The target was small ribosomal subunit protein bS6 from Chloroflexota, possibly a single domain of it: MNGANERQYELVYILRPQLDEAGINSFDARLCEAITAQGGHDIATELWGKRTLAYPINRQYEGYYILHRFQMPPTGTEEVERLLRYSEDVMRFLLMRRDE

The starting binder was a nanobody (VHH) of 126 residues: QVQLVESGGGLVQAGGSLRLSCAASGRTSSIKTYGWYRQAPGKQRELVAAITSQGSTGYGDFVKGRFTISRGNAKNTVYLQMNSLSVEDTAVYYCAAISYDVGFITILDGDTYDYWGQGTQVTVSS

The predicted pose of the binder on its target:
């Protein structure tokens, strides 16, 4: 039942460098709640910290990189991406899906 | 030592479709990830789509379900199916490849790609 309707995802997103630790944790908590609300589970998180960007985004040369790995029904991707797309704190993101 | 050659670009009317191909030659067995990037005049190069050797796929935010990346049966060809094209999609499209085992996080970073093609022009007319 579960495996037929779920896919594995990897998400990397980059937060603006002016956020402090509390701001980073607060946004990440909201994102993880959104993933869970869409049926996501088994969320593994890696905080990669502030990194120099290979090219600037909105005149920023640094950003905080966060990686999530999780399982979720594909119907949930639109809402997760919407949260990331419309957040003023998110500079860029990439959601990768494992097929099969 | 990998060479990438793009093809399939051209002129298309808005709403139309194009399929880009990237032929890889050389020591292609070491490639872990292929990507498509694009660069419009006066803009920064941006990730369009990526596909890993494990079959994972990802797309830039602007794609919004319109494009599909895939690999050919021989694994030396990568495709980008582009549907519902608009004028904003006009750009030079580049095939790129990563030859080392990277964490997922580096797929977003264009500096991590070891090999780049020459590019193919896609022009969408209204």
């Amino acid at each position: 039942m579960n495996g037929a309707n779920e896919r594995q995802y990897e998400l990397v997103y980059i937060l603006r460098p002016q956020l402090d630790e509390a701001g980073i944790n607060s946004f990440d908590a909201r994102l993880c709640e959104a993933i869970t609300a869409q049926g996501g589970h088994d969320i593994a998180t890696e905080l990669w910290g502030k990194r120099t960007l290979a090219y600037p985004i909105n005149r920023q040369y640094e950003g905080y990189y966060i990686l999530h790995r999780f399982q979720m029904p594909p119907t949930g991707t639109e809402e997760v991406e919407r949260l990331l797309r419309y957040s003023e704190d998110v500079m860029r993101f990439l959601l990768m899906r494992r097929d099969e | 030592q990998v060479q990438l050659v793009e093809s399939g670009g051209g002129l298309v009317q808005a709403g139309g479709s194009l399929r880009l191909s990237c032929a890889a030659s050389g020591r292609t067995s070491s490639i872990k990830t292929y990507g498509w990037y694009r660069q419009a005049p006066g803009k920064q190069r941006e990730l369009v789509a990526a596909i890993t050797s494990q079959g994972s796929t990802g797309y830039g935010d602007f794609v919004k379900g319109r494009f599909t990346i895939s690999r050919g049966n021989a694994k030396n060809t990568v495709y980008l199916q582009m549907n519902s094209l608009s004028v904003e999609d006009t750009a030079v499209y580049y095939c790129a490849a990563i030859s080392y085992d990277v964490g997922f996080i580096t797929i977003l970073d264009g500096d991590t790609y070891d090999y780049w093609g020459q590019g193919t022009q896609v022009t969408v007319s209204s």

The site lay mainly on the target's β-strands, where nonpolar and aromatic residues such as Val12, Trp48, Tyr65, Leu67, Leu94 and Met96 mingled with the charged Glu10, Arg51, Arg92, Arg97 and Arg98. It also took in a loop bearing Tyr55 and the helical residues Glu81 and Arg85. Residues are numbered sequentially along each chain, without an antibody numbering scheme. All structures and binding effects were computed, and none was measured.

## Mutant 1: T106E

The T106E change in CDR3 was predicted to be neutral for binding. The starting nanobody could not be placed reliably on the target, and the new Glu106 found no consistent partner there. The starting design remained the running best.

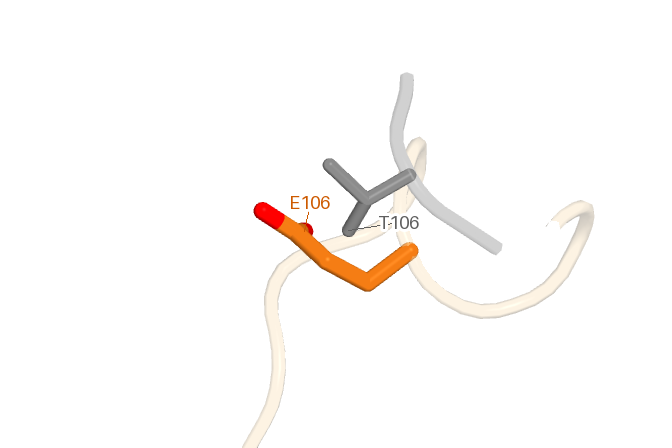
The T106E site has the old side chain in gray and the new in orange, with no target residue, blue in other close-ups, near enough to be drawn. These views use one predicted model apiece and draw its polar contacts as dashes; the discussion ignores those that don't recur across predictions.

## Mutant 2: D109K

The computed verdict on D109K was a loss in affinity. The mutation reversed a charge in CDR3, but neither version had a dependable binding geometry, so contacts could not explain the loss. Asp109 was retained.

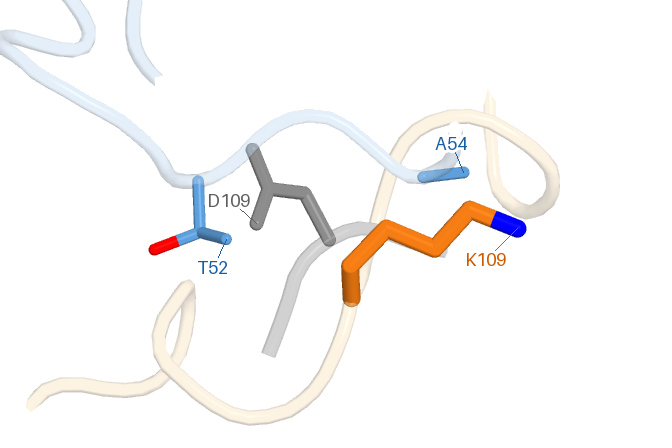
D109K is shown near target Thr52 and Ala54, with the old binder laid onto the new pose.

## Mutant 3: G110E

Engineered into the running best, G110E tightened predicted binding. The nanobody now adopted a well-defined pose, in which Glu110 of CDR3 hydrogen-bonded to target Tyr55 and lay against it. Glycine has no side chain to offer a tyrosine, so the glutamate plausibly supplied a missing anchor. This mutant became the running best.

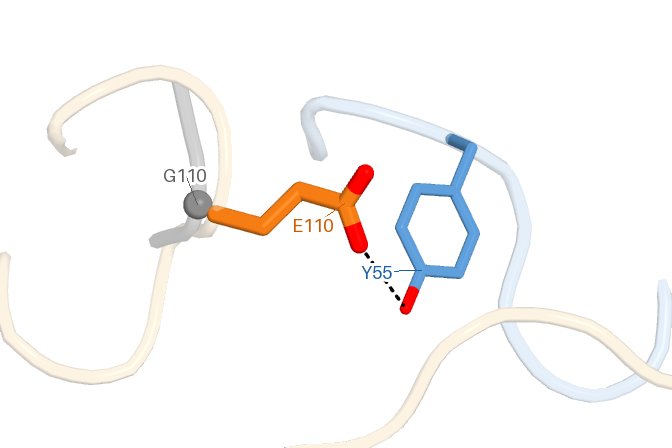
G110E is shown beside target Tyr55.

## Mutant 4: L108V

For the L108V variant, the modelled strength of binding shrank sharply. Leu108 of CDR3 had nestled among target Val12, Ile14, Arg92, Phe93 and Leu94, whereas valine left the pose uncertain. Being one carbon shorter, valine probably could not reach far enough into this largely nonpolar patch. Leu108 stayed.

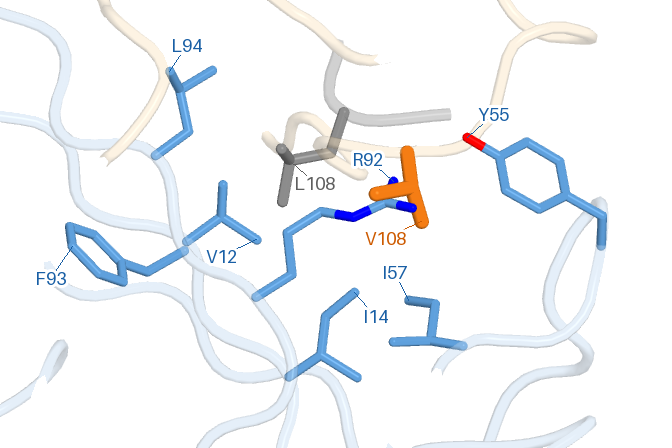
L108V is overlaid on the earlier pose, among target residues including Val12, Ile14, Phe93 and Leu94.

## Mutant 5: I105P

The I105P change in CDR3 helped predicted binding. Ile105 had touched target Val12, Trp48, Tyr65 and Leu67, and proline kept all but Tyr65. Binder Ser56 also lost contact with target Arg98, as did binder Ile107 with target Leu94. Added contact therefore could not explain the gain, which may have come from a more suitable loop shape. The mutation was carried forward with G110E.

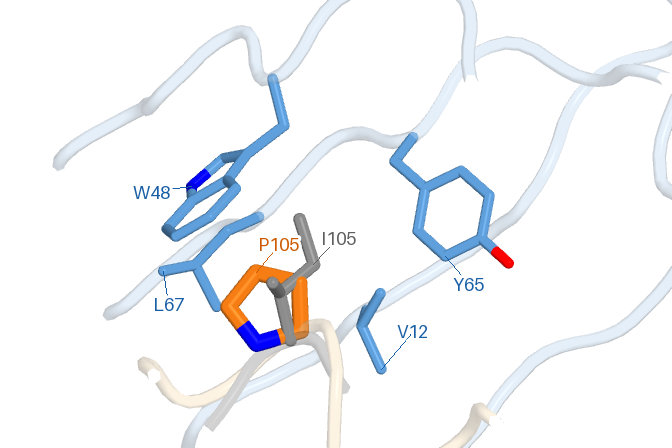
I105P is shown with target Val12, Trp48, Tyr65 and Leu67.

## Mutant 6: L108P

The prediction for L108P was a large loss in affinity. Leucine's contacts with the patch around target Val12 and Leu94 gave way to an unresolved binding mode. Proline both shortens the side chain's reach and restricts the backbone, and either effect could have been responsible. The mutant was set aside.

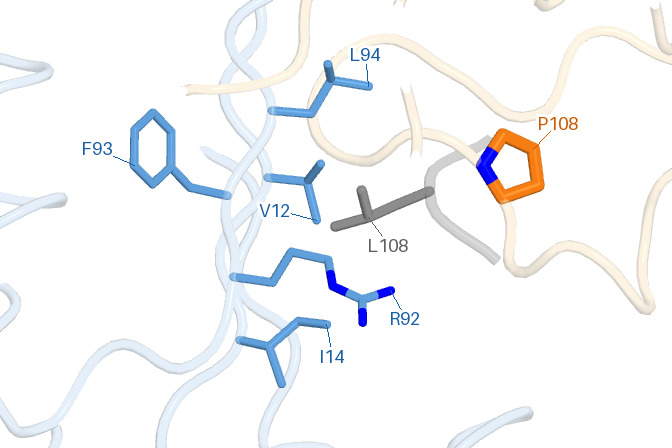
L108P is overlaid on the earlier pose beside target Val12, Ile14, Arg92, Phe93 and Leu94.

## Mutant 7: F104R

Introduced into the running best, F104R greatly loosened modelled binding. Phe104 of CDR3 had rested against target Glu10, Val12, Leu67 and Met96, but the arginine mutant could not be positioned with confidence. Although Glu10 offered an opposite charge, the surface was otherwise hydrophobic and probably suited an aromatic ring much better. Phe104 was kept.

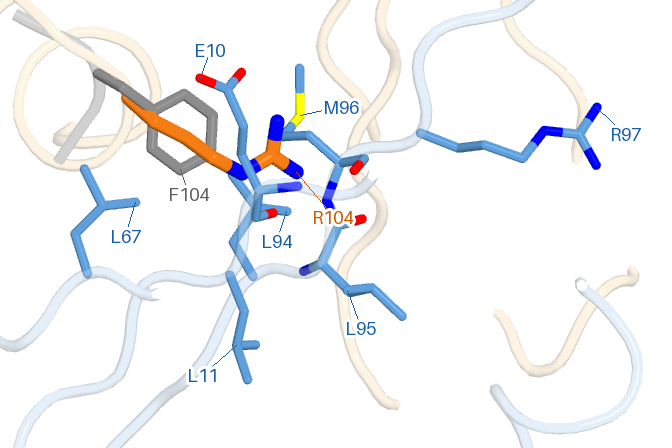
F104R is overlaid on the earlier pose, near target residues including Glu10, Leu67 and Met96.

## Mutant 8: E110G

For the E110G variant, the expected strength of binding fell steeply. Returning to glycine removed the hydrogen bond and packing with target Tyr55, and the defined pose disappeared. The anchor thus appeared to matter even with Pro105 in the binder, and Glu110 stayed.

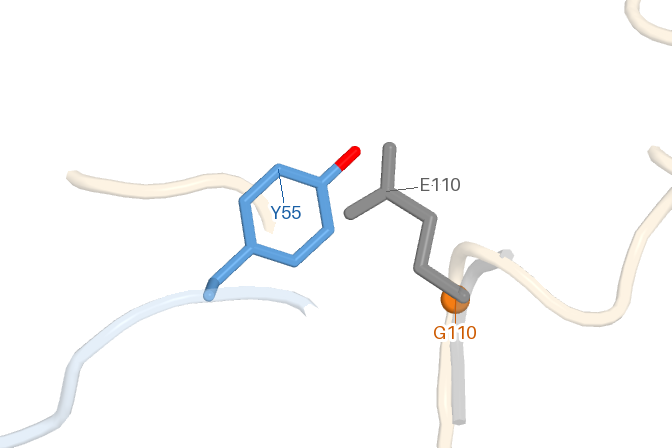
E110G is shown beside target Tyr55.

## Mutant 9: E110R

The E110R change hurt predicted binding. Like glutamate, arginine hydrogen-bonded to target Tyr55 and leaned on it, and binder Ile107 even regained contact with target Leu94. The contacts did not account for the decline, although a preference for negative charge here would fit. The running best was unchanged.

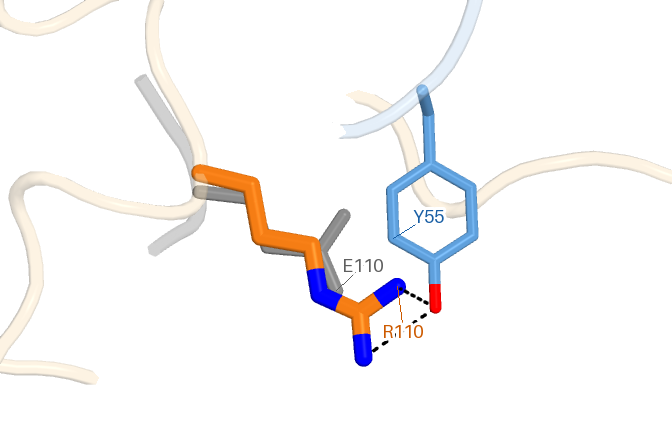
E110R is shown beside target Tyr55.

## Mutant 10: T57Y

The computed result of T57Y was a gain in affinity. Thr57 of CDR2 had formed a backbone-to-backbone hydrogen bond with target Arg97. Tyrosine preserved it and added hydrogen bonding and packing with both Arg97 and Asp99 of the target. Elsewhere, binder Ser56 gained a hydrogen bond to target Glu10, while binder Leu108 lost touch with target Phe93. A large ring with a polar tip probably suited these charged neighbours, which threonine's short side chain had not engaged. T57Y joined the running best.

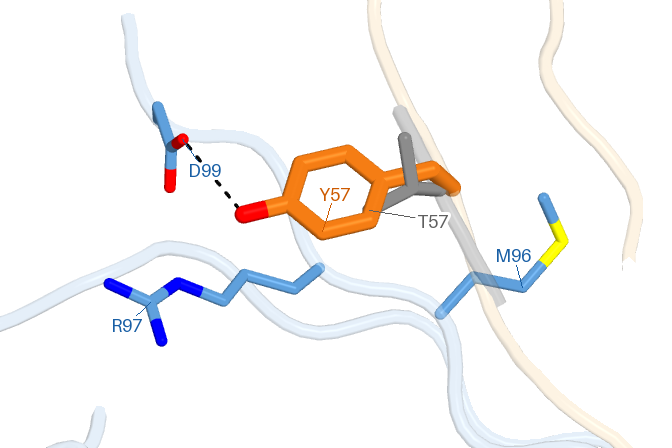
T57Y is shown with target Met96, Arg97 and Asp99.

## Mutant 11: S56K

Built into the running best, S56K weakened predicted binding. Ser56 of CDR2 had hydrogen-bonded to target Glu10 and touched Met96. Lysine formed a salt bridge with Glu10 but left Met96 and lay against target Arg98, which binder Tyr57 now also touched. Repulsion between lysine and arginine may have outweighed the salt bridge. Ser56 was retained.

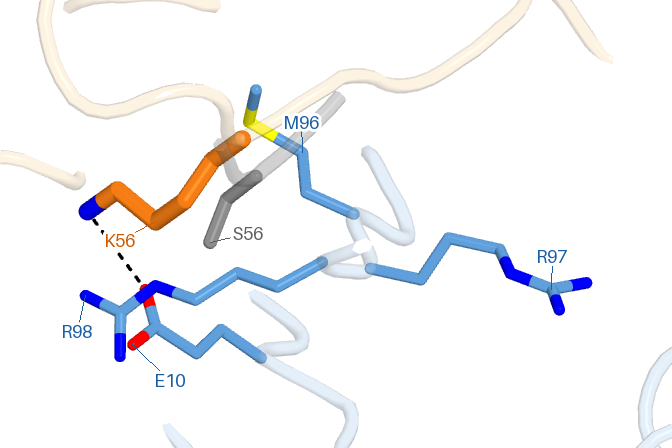
S56K is shown with target Glu10, Met96, Arg97 and Arg98.

## Mutant 12: L108I

For the L108I variant, computed binding strength dropped greatly. Leucine had fitted against target Val12, Ile14, Arg92 and Leu94, yet its isomer gave no trustworthy pose. The two are alike in size and hydrophobicity, so shape was the likely cause: isoleucine, like valine, branches next to the backbone. Leu108 stayed.

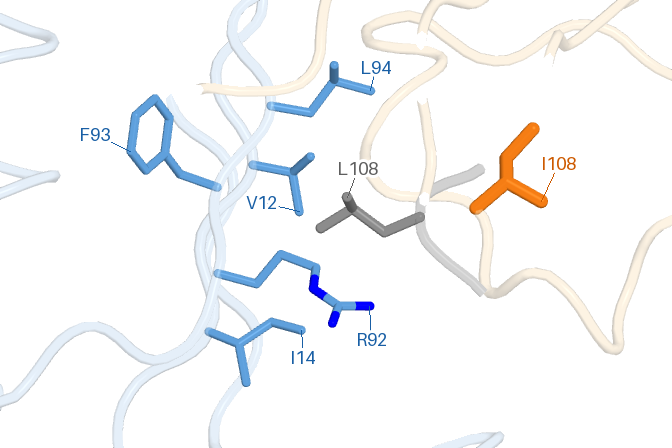
L108I is overlaid on the earlier pose beside target Val12, Ile14, Arg92, Phe93 and Leu94.

## Mutant 13: P105L

The P105L change was predicted to hurt binding badly. In the running best, Pro105 contacted target Val12, Trp48, Tyr65 and Leu67, and leucine lost Leu67. Binder Phe104 picked up target Leu11 and Leu94, and binder Ile107 also reached Leu94. However, binder Ser56 parted from target Glu10 and Met96, and binder Leu108 from target Ile14. The bulkier residue seemed to shift the wider interface, and it was not adopted.

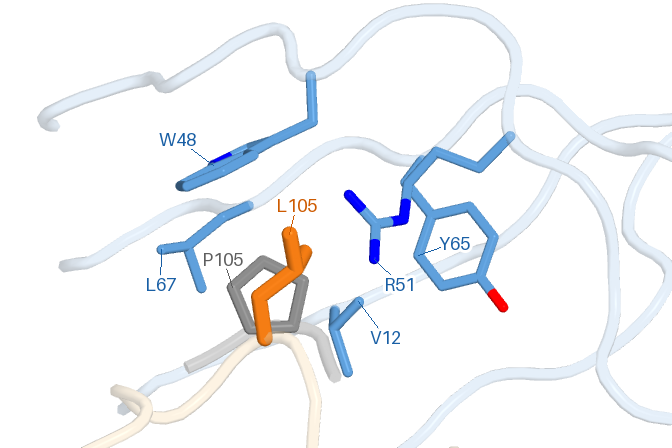
P105L is shown with target Val12, Trp48, Arg51, Tyr65 and Leu67.

## Mutant 14: D109V

The modelled effect of D109V was a large loss in affinity. Asp109 had made a salt bridge with target Arg51 and had both hydrogen-bonded to and rested on target Tyr65. Valine kept only the packing. New contacts of binder Ile107 with target Met96 and binder Leu108 with target Phe93 apparently could not replace the carboxylate's polar interactions. Asp109 was kept.

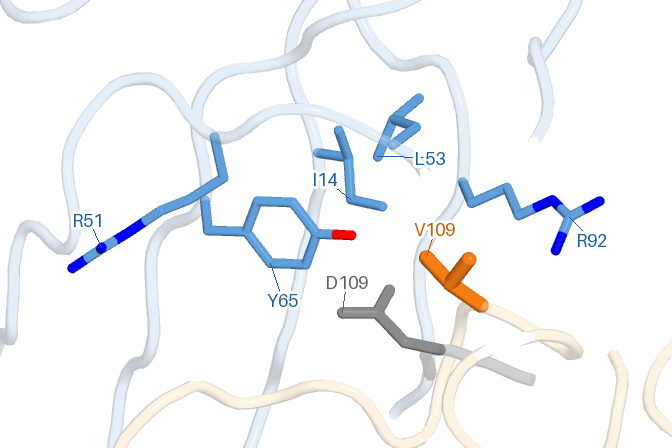
D109V is shown with target Ile14, Arg51, Leu53, Tyr65 and Arg92.

## Mutant 15: L108E

Placed in the running best, L108E severely loosened predicted binding. Where leucine had covered target Val12, Ile14, Arg92 and Leu94, glutamate yielded no settled arrangement. Burying a carboxylate among nonpolar side chains probably cost more than Arg92 could repay. The mutant was set aside.

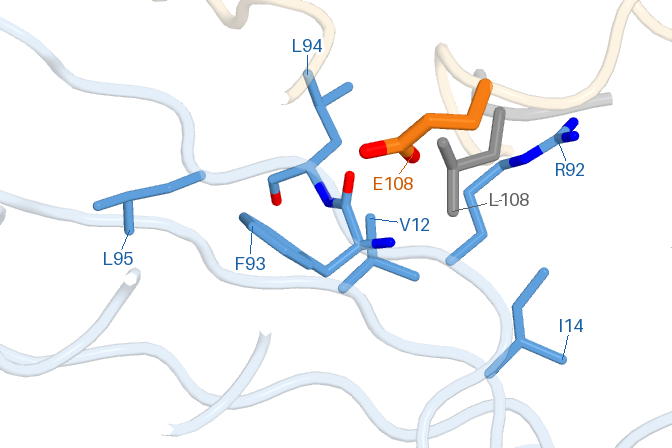
L108E is overlaid on the earlier pose, among target residues including Val12, Ile14, Arg92 and Leu94.

## Mutant 16: P105G

For the P105G variant, the predicted strength of binding grew. Glycine only grazed target Val12, Trp48, Tyr65 and Leu67, on which proline had rested. Its neighbours gained contacts, binder Phe104 with target Leu11 and Arg69 and binder Thr106 with target Trp48, although Phe104 left target Met96 and binder Leu108 left target Ile14. Less bulk may have let the loop settle more favorably, an interpretation that also fits proline's advantage over isoleucine and leucine. This mutant became the running best.

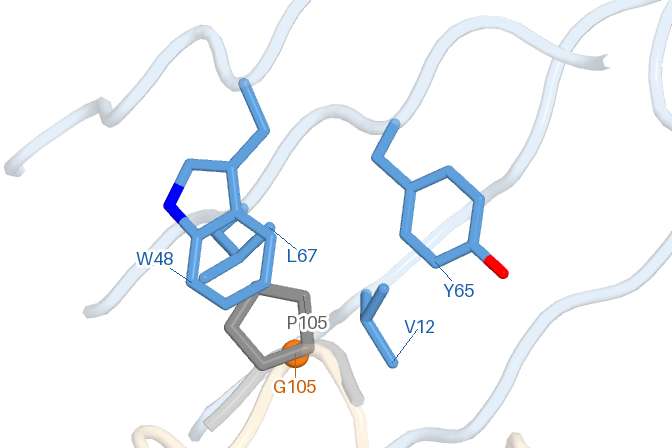
P105G is shown with target Val12, Trp48, Tyr65 and Leu67.

## Mutant 17: T106E

In this later background, the T106E change was about neutral for computed binding. Glutamate kept threonine's contact with target Trp48 and added a salt bridge to target Arg51. Meanwhile, binder Ser56 lost its contacts with target Glu10 and Met96, and binder Asp61 no longer sat near the like charge of target Glu81. Gains and losses may have cancelled, and Thr106 stayed.

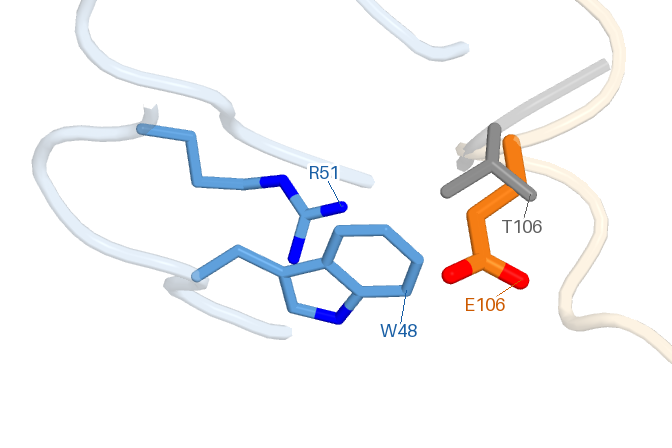
T106E is shown with target Trp48 and Arg51.

## Mutant 18: G58A

The prediction for G58A was a steep loss in affinity. Gly58 of CDR2 had just brushed target Leu94, Leu95 and Met96, and with alanine no reliable complex emerged. Even a methyl group may have crowded this strand or disturbed the backbone next to binder Tyr57. Gly58 was retained.

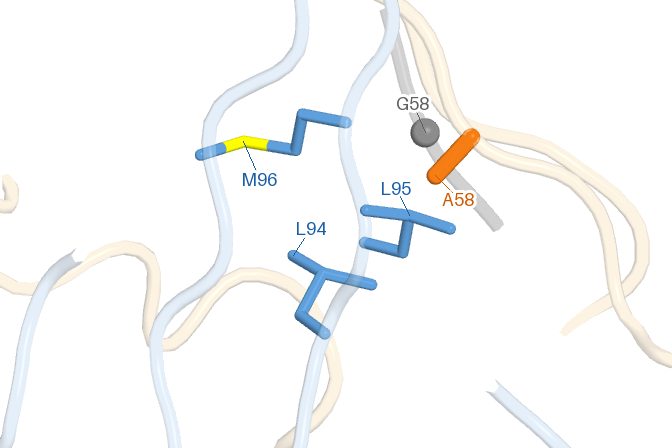
G58A is shown with target Leu94, Leu95 and Met96.

## The resulting design

The best design overall was T57Y+I105G+G110E, predicted to bind far better than the start: QVQLVESGGGLVQAGGSLRLSCAASGRTSSIKTYGWYRQAPGKQRELVAAITSQGSYGYGDFVKGRFTISRGNAKNTVYLQMNSLSVEDTAVYYCAAISYDVGFGTILDEDTYDYWGQGTQVTVSS

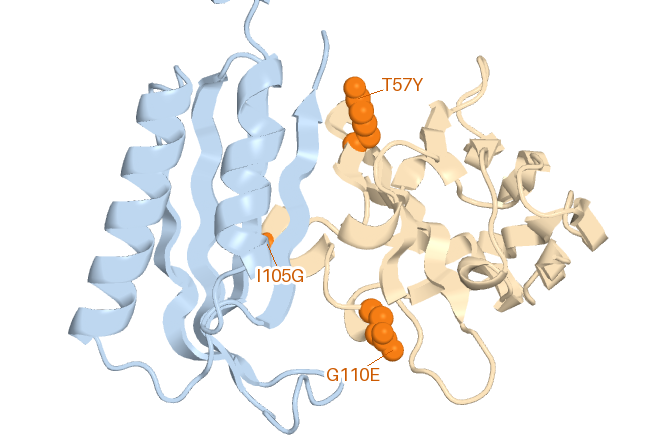
The whole final complex is shown with the target in pale blue, the binder in pale orange and the side chains that differ from the start as orange spheres.

## What the predictions favored

The predictions favored a CDR3 that laid Phe104 and Leu108 on the target's hydrophobic strand surface around Val12, Leu67 and Leu94. Binder position 104 preferred the aromatic ring to arginine, and position 108 preferred leucine to every alternative tried, even its isomer. Between them, position 105 did best with glycine, while position 106 accepted threonine or glutamate. Acidic side chains were favored at binder positions 109 and 110, where they hydrogen-bonded to target Tyr65 and Tyr55, respectively.

In CDR2, the favored arrangement was a small polar Ser56 facing target Glu10, an aromatic, hydrogen-bonding Tyr57 along target Arg97 and Asp99, and no side chain at position 58. Framework contacts, including a salt bridge from binder Asp61 to target Arg85, extended the modelled interface but were not varied.

The predictions argued against placing charge on the hydrophobic patch, reshaping binder Leu108, adding bulk at binder positions 58 or 105, removing the carboxylates at 109 or 110, and setting a positive charge beside target Arg98.